The target is a response regulator from Owenweeksia hongkongensis, a protein with a CheY-like receiver domain and a helix-turn-helix DNA-binding domain. The sequence used here appears to cover just the receiver domain.

Target sequence: MKIMLVDDKDISNFIMRKFIEIRKPDATVKEFTDPAEAFNGINDFNPDIIFLDLNMPIMNGWQFLDKMLTDKLSQKVAILTSSTSNEDMEKSKSYGNVVNFYVKPLTPDELARVFADLNTQS

The binder is a helical minibinder of 68 residues, starting from this sequence: SLYSAVEPLFLLYVETGNEEVFNDGAELLREIDSYEENGEEGDKKAYRKLKKKSKKLKKKVKKLKAQQ

Backbone model:
Amino acid sequence: MKIMLVDDKDISNFIMRKFIEIRKPDATVKEFTDPAEAFNGINDFNPDIIFLDLNMPIMNGWQFLDKMLTDKLSQKVAILTSSTSNEDMEKSKSYGNVVNFYVKPLTPDELARVFADLNTQS
Amino acid sequence: SLYSAVEPLFLLYVETGNEEVFNDGAELLREIDSYEENGEEGDKKAYRKLKKKSKKLKKKVKKLKAQQ
């Protein structure tokens, strides 16, 4: 399983990598603090899921998702953000490739649920 | 740094399943994020409070590891 982590805060990516090591120790993880670099790597890496923060400088998570739509990229995205806004949650539903919306930090149990859902959809 | 206790807290949660240290780490992260987003960076009193909390949590992790 290939997992992409996109968050401008290193500590958020670190926490996620440690939780992934528990629940999916054989997963290949690529971490990015620069969303433009992450985006340019999607085709070569072809992740099974992208964990995407919304609040990033220069290119925010919404711009990342919009650019995925423009380029017809259908990789699954789980939003993982500090935002508790109902507006953000409702907006996320308009993106067909967004499979979940989570508030940071994601618990190991929530992460196990994400992987279980991916297996039933494959 | 303000984040110095975050890694040890979550690693201890991973090792032991102790939900208290998970909640400690999550709370600290939210407080640091609020401090940085609200433009409080020039507020030395707020910074010192967060740094003291981070040091206290590091000591808590050390104490809990000794009880293993």

The site on the target combines helix residues I11, S12, F14, I15, K18, F19, I22 and P108, strand residue V103, and loop residues K9, N55, S82, K104, P105 and T107. It offers both hydrophobic surface and polar groups, including positively charged lysines.

All structures and outcomes here are a prediction model's view of the interface, not lab measurements. Each trial mutates the best design so far, called the template, and is compared with it. The first template is the starting design, which the model cannot place on the target with confidence.

## Trial 1: L11M

L11 sits in the binder's first helix and, without a reliable pose, has no contacts we can assign. With methionine in its place, the binder is predicted to bind about as before. The pose stays uncertain after this exchange of hydrophobic side chains, and the template is unchanged.

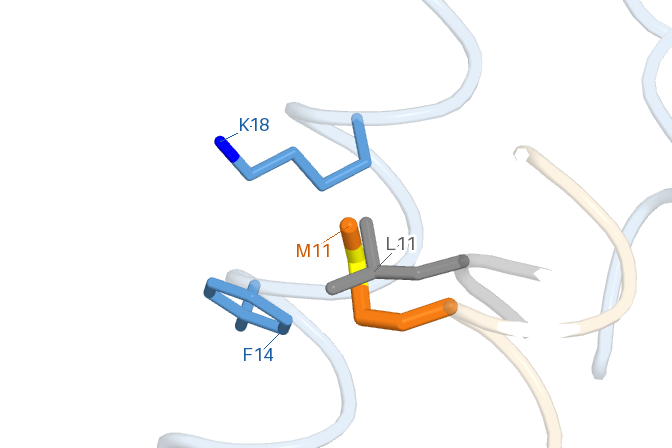
L11M near target F14 and K18, with the old side chain in gray, the new one in orange and target residues in blue. The close-ups each come from a single predicted structure, whose polar contacts are dashed; the description keeps to bonds found in a majority of the models.

## Trial 2: A5G

Binder A5, earlier in the same helix, also has no assignable partners. After A5G, the model predicts a gain in affinity, and the variant becomes the template. The binder now has a pose, yet G5 makes no consistent contact with the target. Removing the methyl group may let the helix settle differently, but the contacts don't explain the gain.

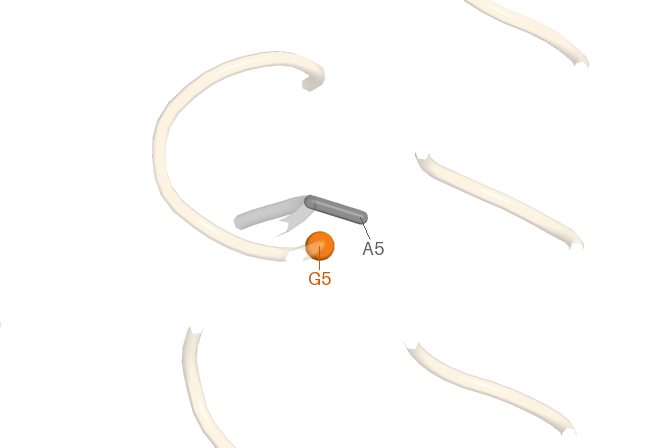
A5G, with no target residue close enough to draw.

## Trial 3: E7K+P8A

In the first helix, binder E7 rests against target F14, while P8 has no regular partner. For E7K+P8A, we'd expect stronger binding than the template's, so both mutations are carried forward.

K7 lies against target I11 as well as F14, and A8 remains out of contact. Elsewhere, binder D33 and E37 stop packing against target S82 and N55, respectively. Lysine's long hydrocarbon stem may suit the hydrophobic patch, and replacing proline may steady the helix, but the trial cannot separate these effects.

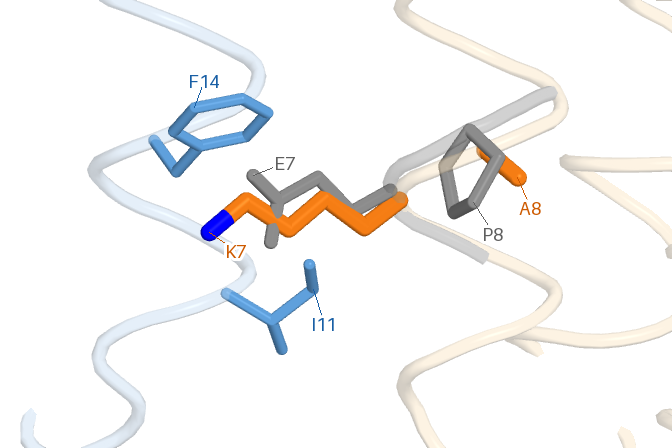
E7K+P8A, shown with target I11 and F14.

## Trial 4: E37D

Binder E37, in the second helix, forms a salt bridge with target K9. The predicted consequence of shortening it to aspartate is preserved binding. D37 makes the same bridge, so either acid seems to serve in this setting. The template keeps E37.

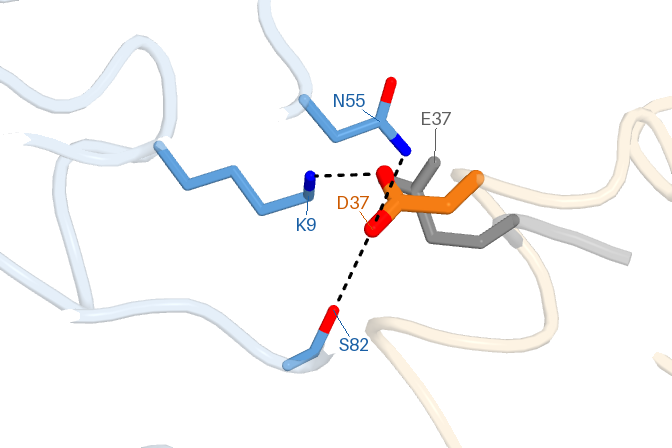
E37D beside target K9, N55 and S82.

## Trial 5: G17D

G17 lies in a binder loop and has no steady hold on the target. The model's output for G17D is essentially unaltered binding. The aspartate finds no partner either, which probably explains why the added charge matters little. It is not adopted.

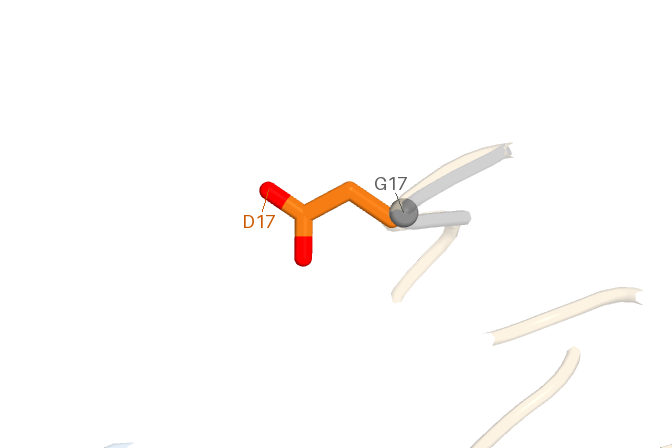
G17D, with no target residue near enough to show.

## Trial 6: E36I

Binder E36, in the second helix, makes a salt bridge with target K9. Once isoleucine replaces it, the binder is predicted to bind far more tightly, and this becomes the template.

I36 itself has no stable target contact, but its neighbors shift. Binder E37 gains a hydrogen bond to target S82, and D33 trades its salt bridge with K9 for packing against that lysine. One reading is that acids were crowded around K9, and removing one lets the others sit better. Giving up a salt bridge need not be costly.

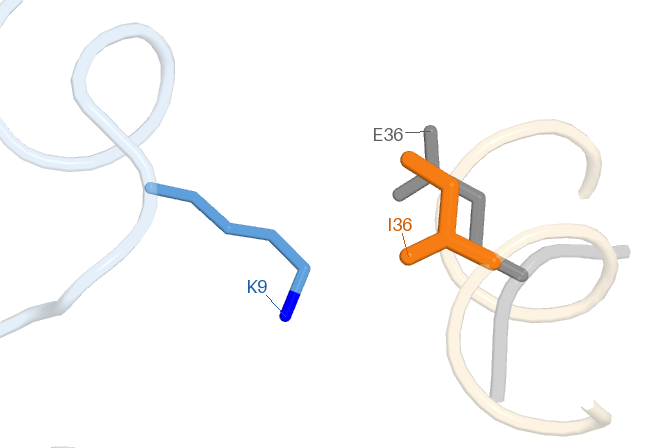
E36I next to target K9.

## Trial 7: K7R+F22M

Binder K7 leans on target F14, and F22, in the second helix, nestles against target F19, P105 and T107. After K7R+F22M, we'd expect a loss in affinity, so the template stands.

R7 still touches F14, while M22 keeps F19 and T107 but loses P105. A flexible methionine may fill this space less well than a flat ring, though the arginine could share the blame.

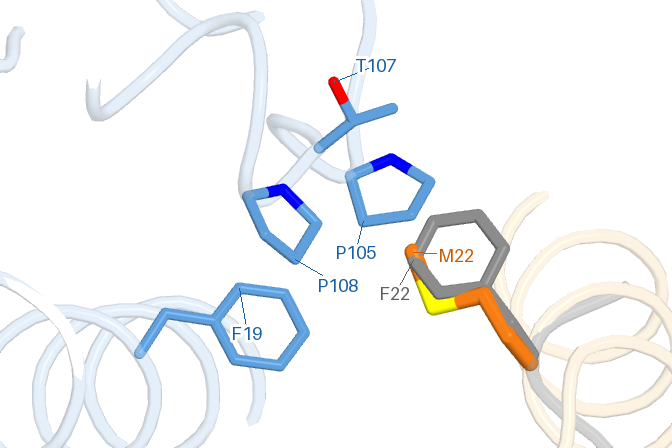
F22M among target F19, P105, T107 and P108.

## Trial 8: L29Y

Binder L29, in the second helix, sits against target P105. For L29Y, predicted binding is much weaker than the template's, and the mutation is dropped.

The tyrosine contacts target I11, I15 and K104 instead of P105. Binder D33 gains a hydrogen bond to target S82 but leaves K9, E37 loses its bond to S82, and F22 comes off P105. The bulky ring probably pushes the helix out of position, at a cost its new contacts cannot repay.

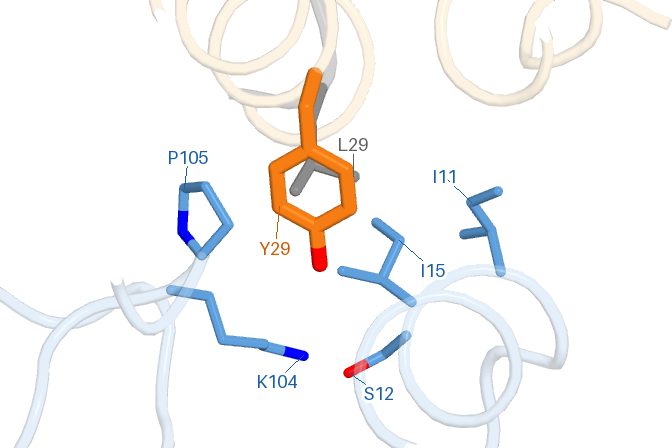
L29Y with target I11, S12, I15, K104 and P105.

## Trial 9: L29K+E37D

Binder L29 touches target P105, while E37 bridges to target K9 and hydrogen-bonds to S82. The modelled consequence of L29K+E37D is weakened binding, and the pair is not kept.

K29 leaves P105, hydrogen-bonds to target S12 and lies along S12 and I15, with its positive charge close to target K104. D37 keeps the K9 bridge and moves its hydrogen bond to N55. Charge repulsion and the lost proline contact are plausible causes, although both mutations are in play.

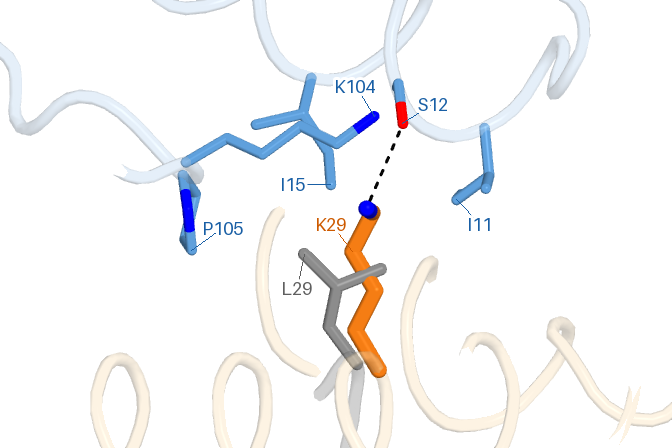
L29K with target I11, S12, I15, K104 and P105.

## Trial 10: D33N+E37K

Binder D33 packs against target K9, and E37 engages both K9 and S82. The model predicts severely impaired binding for D33N+E37K, so both acids stay.

N33 only grazes target S82, and K37 has no lasting contact. Neutralizing one acid and reversing the other's charge likely makes this face a poor match for the target's lysines, though we can't apportion the loss.

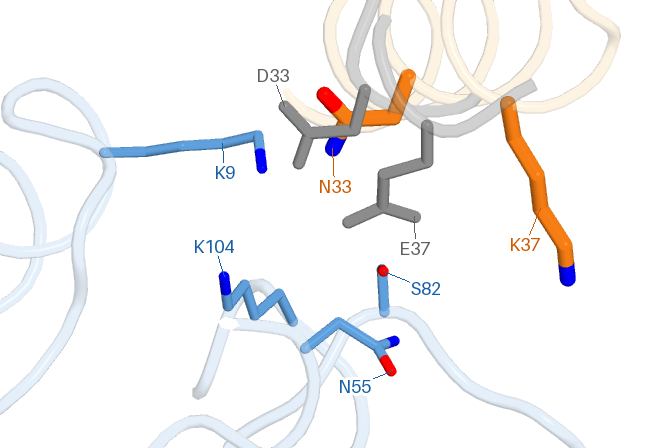
D33N+E37K near target K9, N55, S82 and K104.

## Trial 11: E37D

Binder E37 holds its salt bridge to target K9 and hydrogen bond to S82, in a template that now includes I36. With aspartate at 37, the binder is predicted to bind more tightly, and E37D joins the template.

D37 keeps the K9 bridge and rests against target N55. Binder D33 takes over the hydrogen bond to S82 and adds a salt bridge to target K104, while I36 now packs against K9. The shorter acid seems to let its neighbors fit more closely.

The same mutation made little difference in trial 4, before E36I, so its value appears to depend on context. This result also points to L29K as the liability in trial 9.

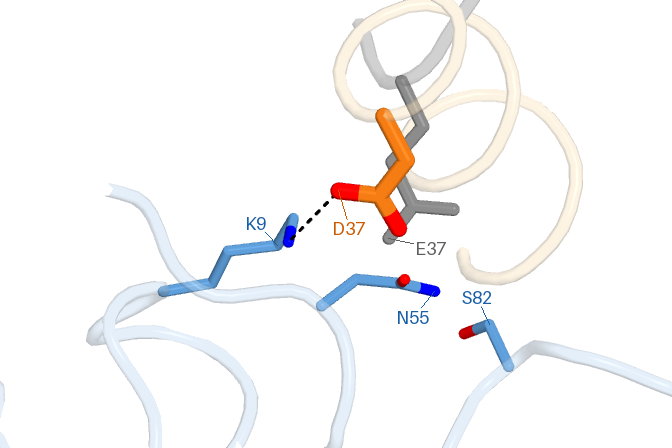
E37D with target K9, N55 and S82.

## Trial 12: Y13H+F22L

Binder Y13, in the first helix, covers target F19 and P108, and F22 meets F19, P105 and T107. After Y13H+F22L, the model shows a large loss in affinity, and the variant is set aside.

H13 retains only F19, and L22 merely brushes that residue. Both replacements are smaller, so together they probably leave this hydrophobic patch poorly covered.

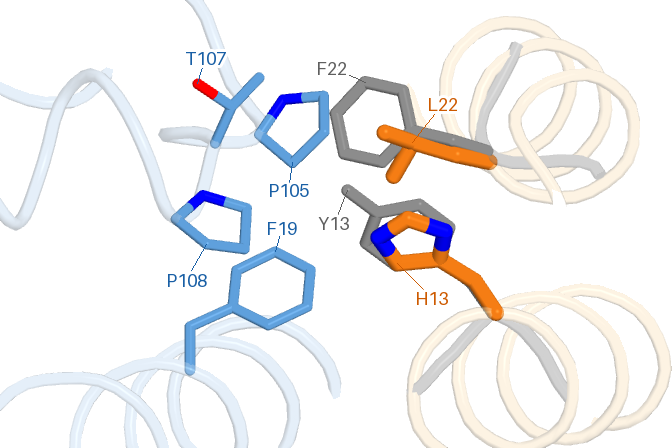
Y13H+F22L against target F19, P105, T107 and P108.

## Trial 13: L11E

In the current pose, binder L11 touches target F14. For L11E, we'd expect binding on par with the template's. Glutamate keeps the F14 contact, perhaps through its methylene groups, which suggests this position needn't be strongly hydrophobic. The template retains leucine.

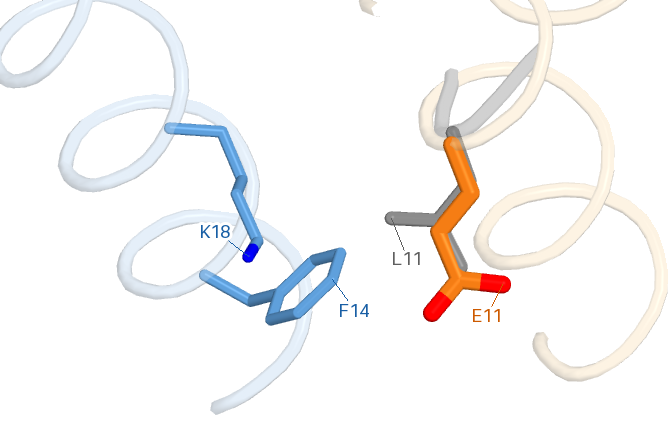
L11E beside target F14 and K18.

## Trial 14: K63R

Binder K63, in the third helix, makes no regular contact with the target. The predicted consequence of K63R is little change in binding. Arginine keeps the charge and likewise stays off the target, so there is probably little for it to affect. The mutation is not carried forward.

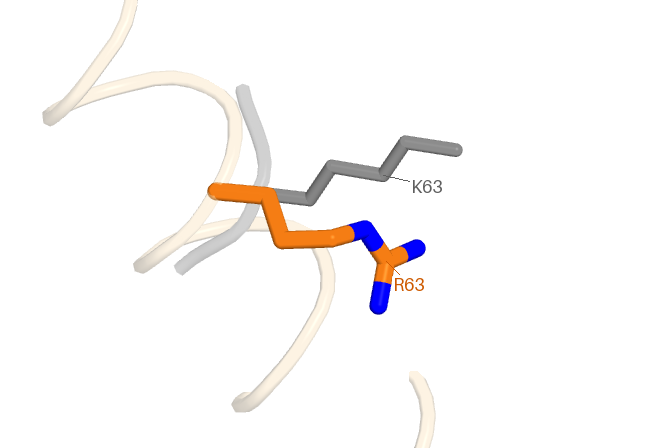
K63R, with no target residue within drawing range.

## Trial 15: D37Y

Binder D37 pairs with target K9 and sits against N55. The model's output for D37Y is greatly impaired binding, so aspartate stays.

Tyrosine still touches N55 but cannot form the salt bridge. Binder I36 also loses K9, D33 loses its bridge to target K104, and R30 loses a hydrogen bond to the K104 backbone. A large, uncharged ring here appears to unsettle the whole polar network.

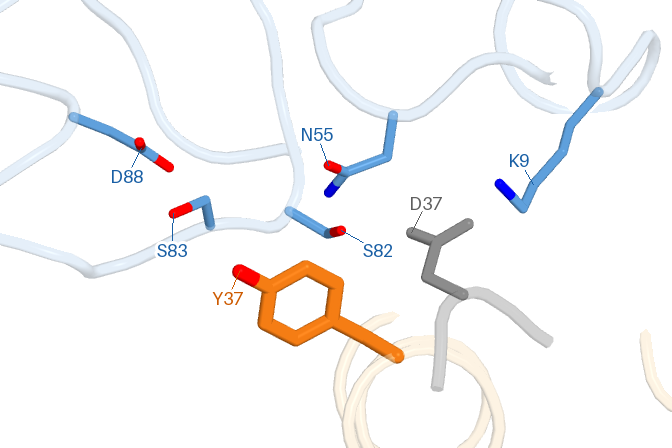
D37Y among target K9, N55, S82, S83 and D88.

## Trial 16: F10M

Binder F10, in the first helix, contacts target I15, F19 and P105. With methionine there, the binder is predicted to bind much as before, and the template keeps F10. M10 holds on to I15 alone. Its hydrophobic character may be enough, but the contacts don't explain why losing F19 and P105 costs so little.

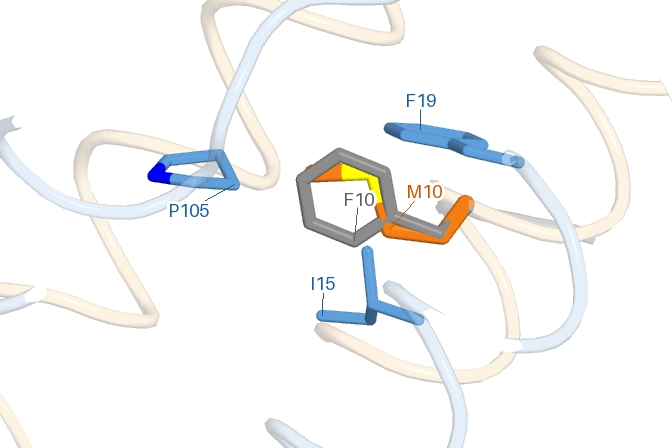
F10M with target I15, F19 and P105.

## Trial 17: V14D+D33Q

Binder V14, in the first helix, rests on target F19 and I22. Binder D33 packs against target K9 and S82, hydrogen-bonds to S82 and bridges to K104. After V14D+D33Q, predicted affinity falls sharply, and the pair is discarded.

The model can no longer place the binder reliably, so there are no new contacts to read. Putting a charge on a hydrophobic patch and removing one from beside K104 could each be damaging.

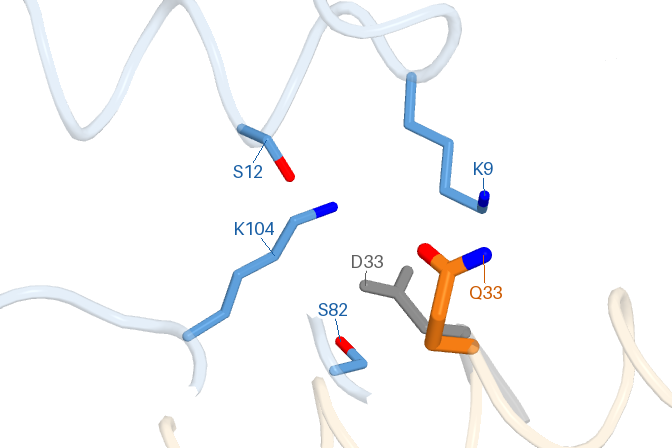
D33Q, with the variant laid onto the earlier design's pose, near target K9, S12, S82 and K104.

## Trial 18: L11H

Binder L11 lies against target F14. For L11H, we'd expect weaker binding than the template's, so leucine stays. Histidine still touches F14, and the contacts don't account for the loss. Since glutamate was tolerated, polarity alone is an unlikely cause, and the rigid ring may simply fit less well.

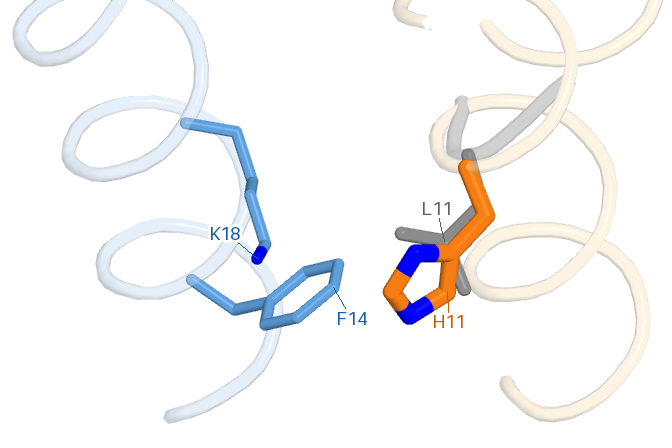
L11H beside target F14 and K18.

## Trial 19: F22S

Binder F22 packs against target F19, P105 and T107. The predicted consequence of F22S is greatly weakened binding, and it is not adopted.

Serine makes no steady contact. In the first helix, binder V6 loses target I11 and V14 picks up K18, suggesting that the binder shifts. This mutation isolates position 22 and supports the phenylalanine as an anchor, consistent with the losses in trials 7 and 12.

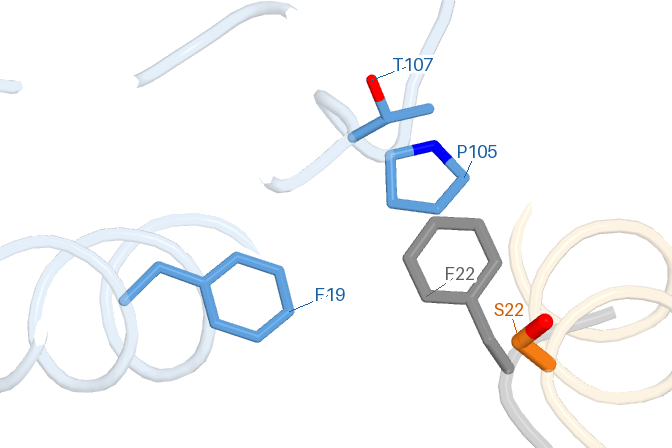
F22S with target F19, P105 and T107.

## The resulting design

The best design is the template from trial 11, carrying A5G, E7K, P8A, E36I and E37D. It has a confidently modelled interface and is predicted to bind far better than the starting design.

Final sequence: SLYSGVKALFLLYVETGNEEVFNDGAELLREIDSYIDNGEEGDKKAYRKLKKKSKKLKKKVKKLKAQQ

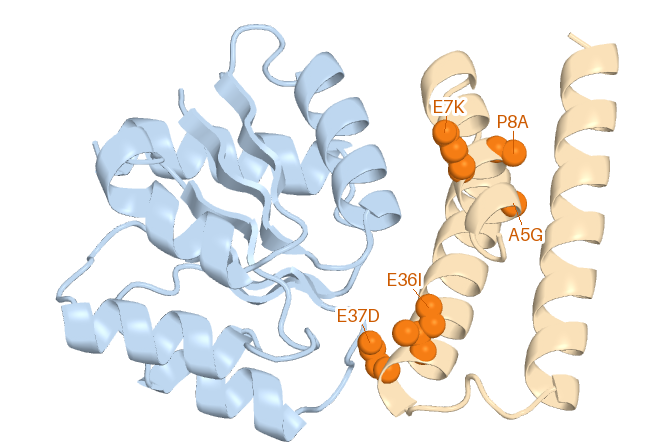
The whole final complex, with the target in pale blue, the binder in pale orange and side chains that differ from the start as orange spheres.

## What this target wants

The predictions favor broad hydrophobic coverage of target I11, F14, I15, F19, I22, P105 and P108. The binder's first helix supplies Y3, V6, K7, F10, L11, Y13 and V14, and its second adds F22, A26 and L29. The clearest preferences are a large aromatic side chain at binder position 22 and a moderately sized aliphatic one at 29. Position 10 tolerates methionine, and 11 tolerates glutamate but not histidine. Y13 and V14 look worth keeping, although neither was changed alone.

Around target K9, N55, S82 and K104, the predictions favor precisely placed acids: aspartate at binder position 37 and probably at 33, with isoleucine instead of another acid at 36. Binder R30 adds a hydrogen bond to the target's K104 backbone.

The model disfavors shrinking the side chain at binder position 22, putting a bulky ring or positive charge at 29, and giving up the acid at 37. New contacts appear to be worth little when they displace the ones that hold these two regions together.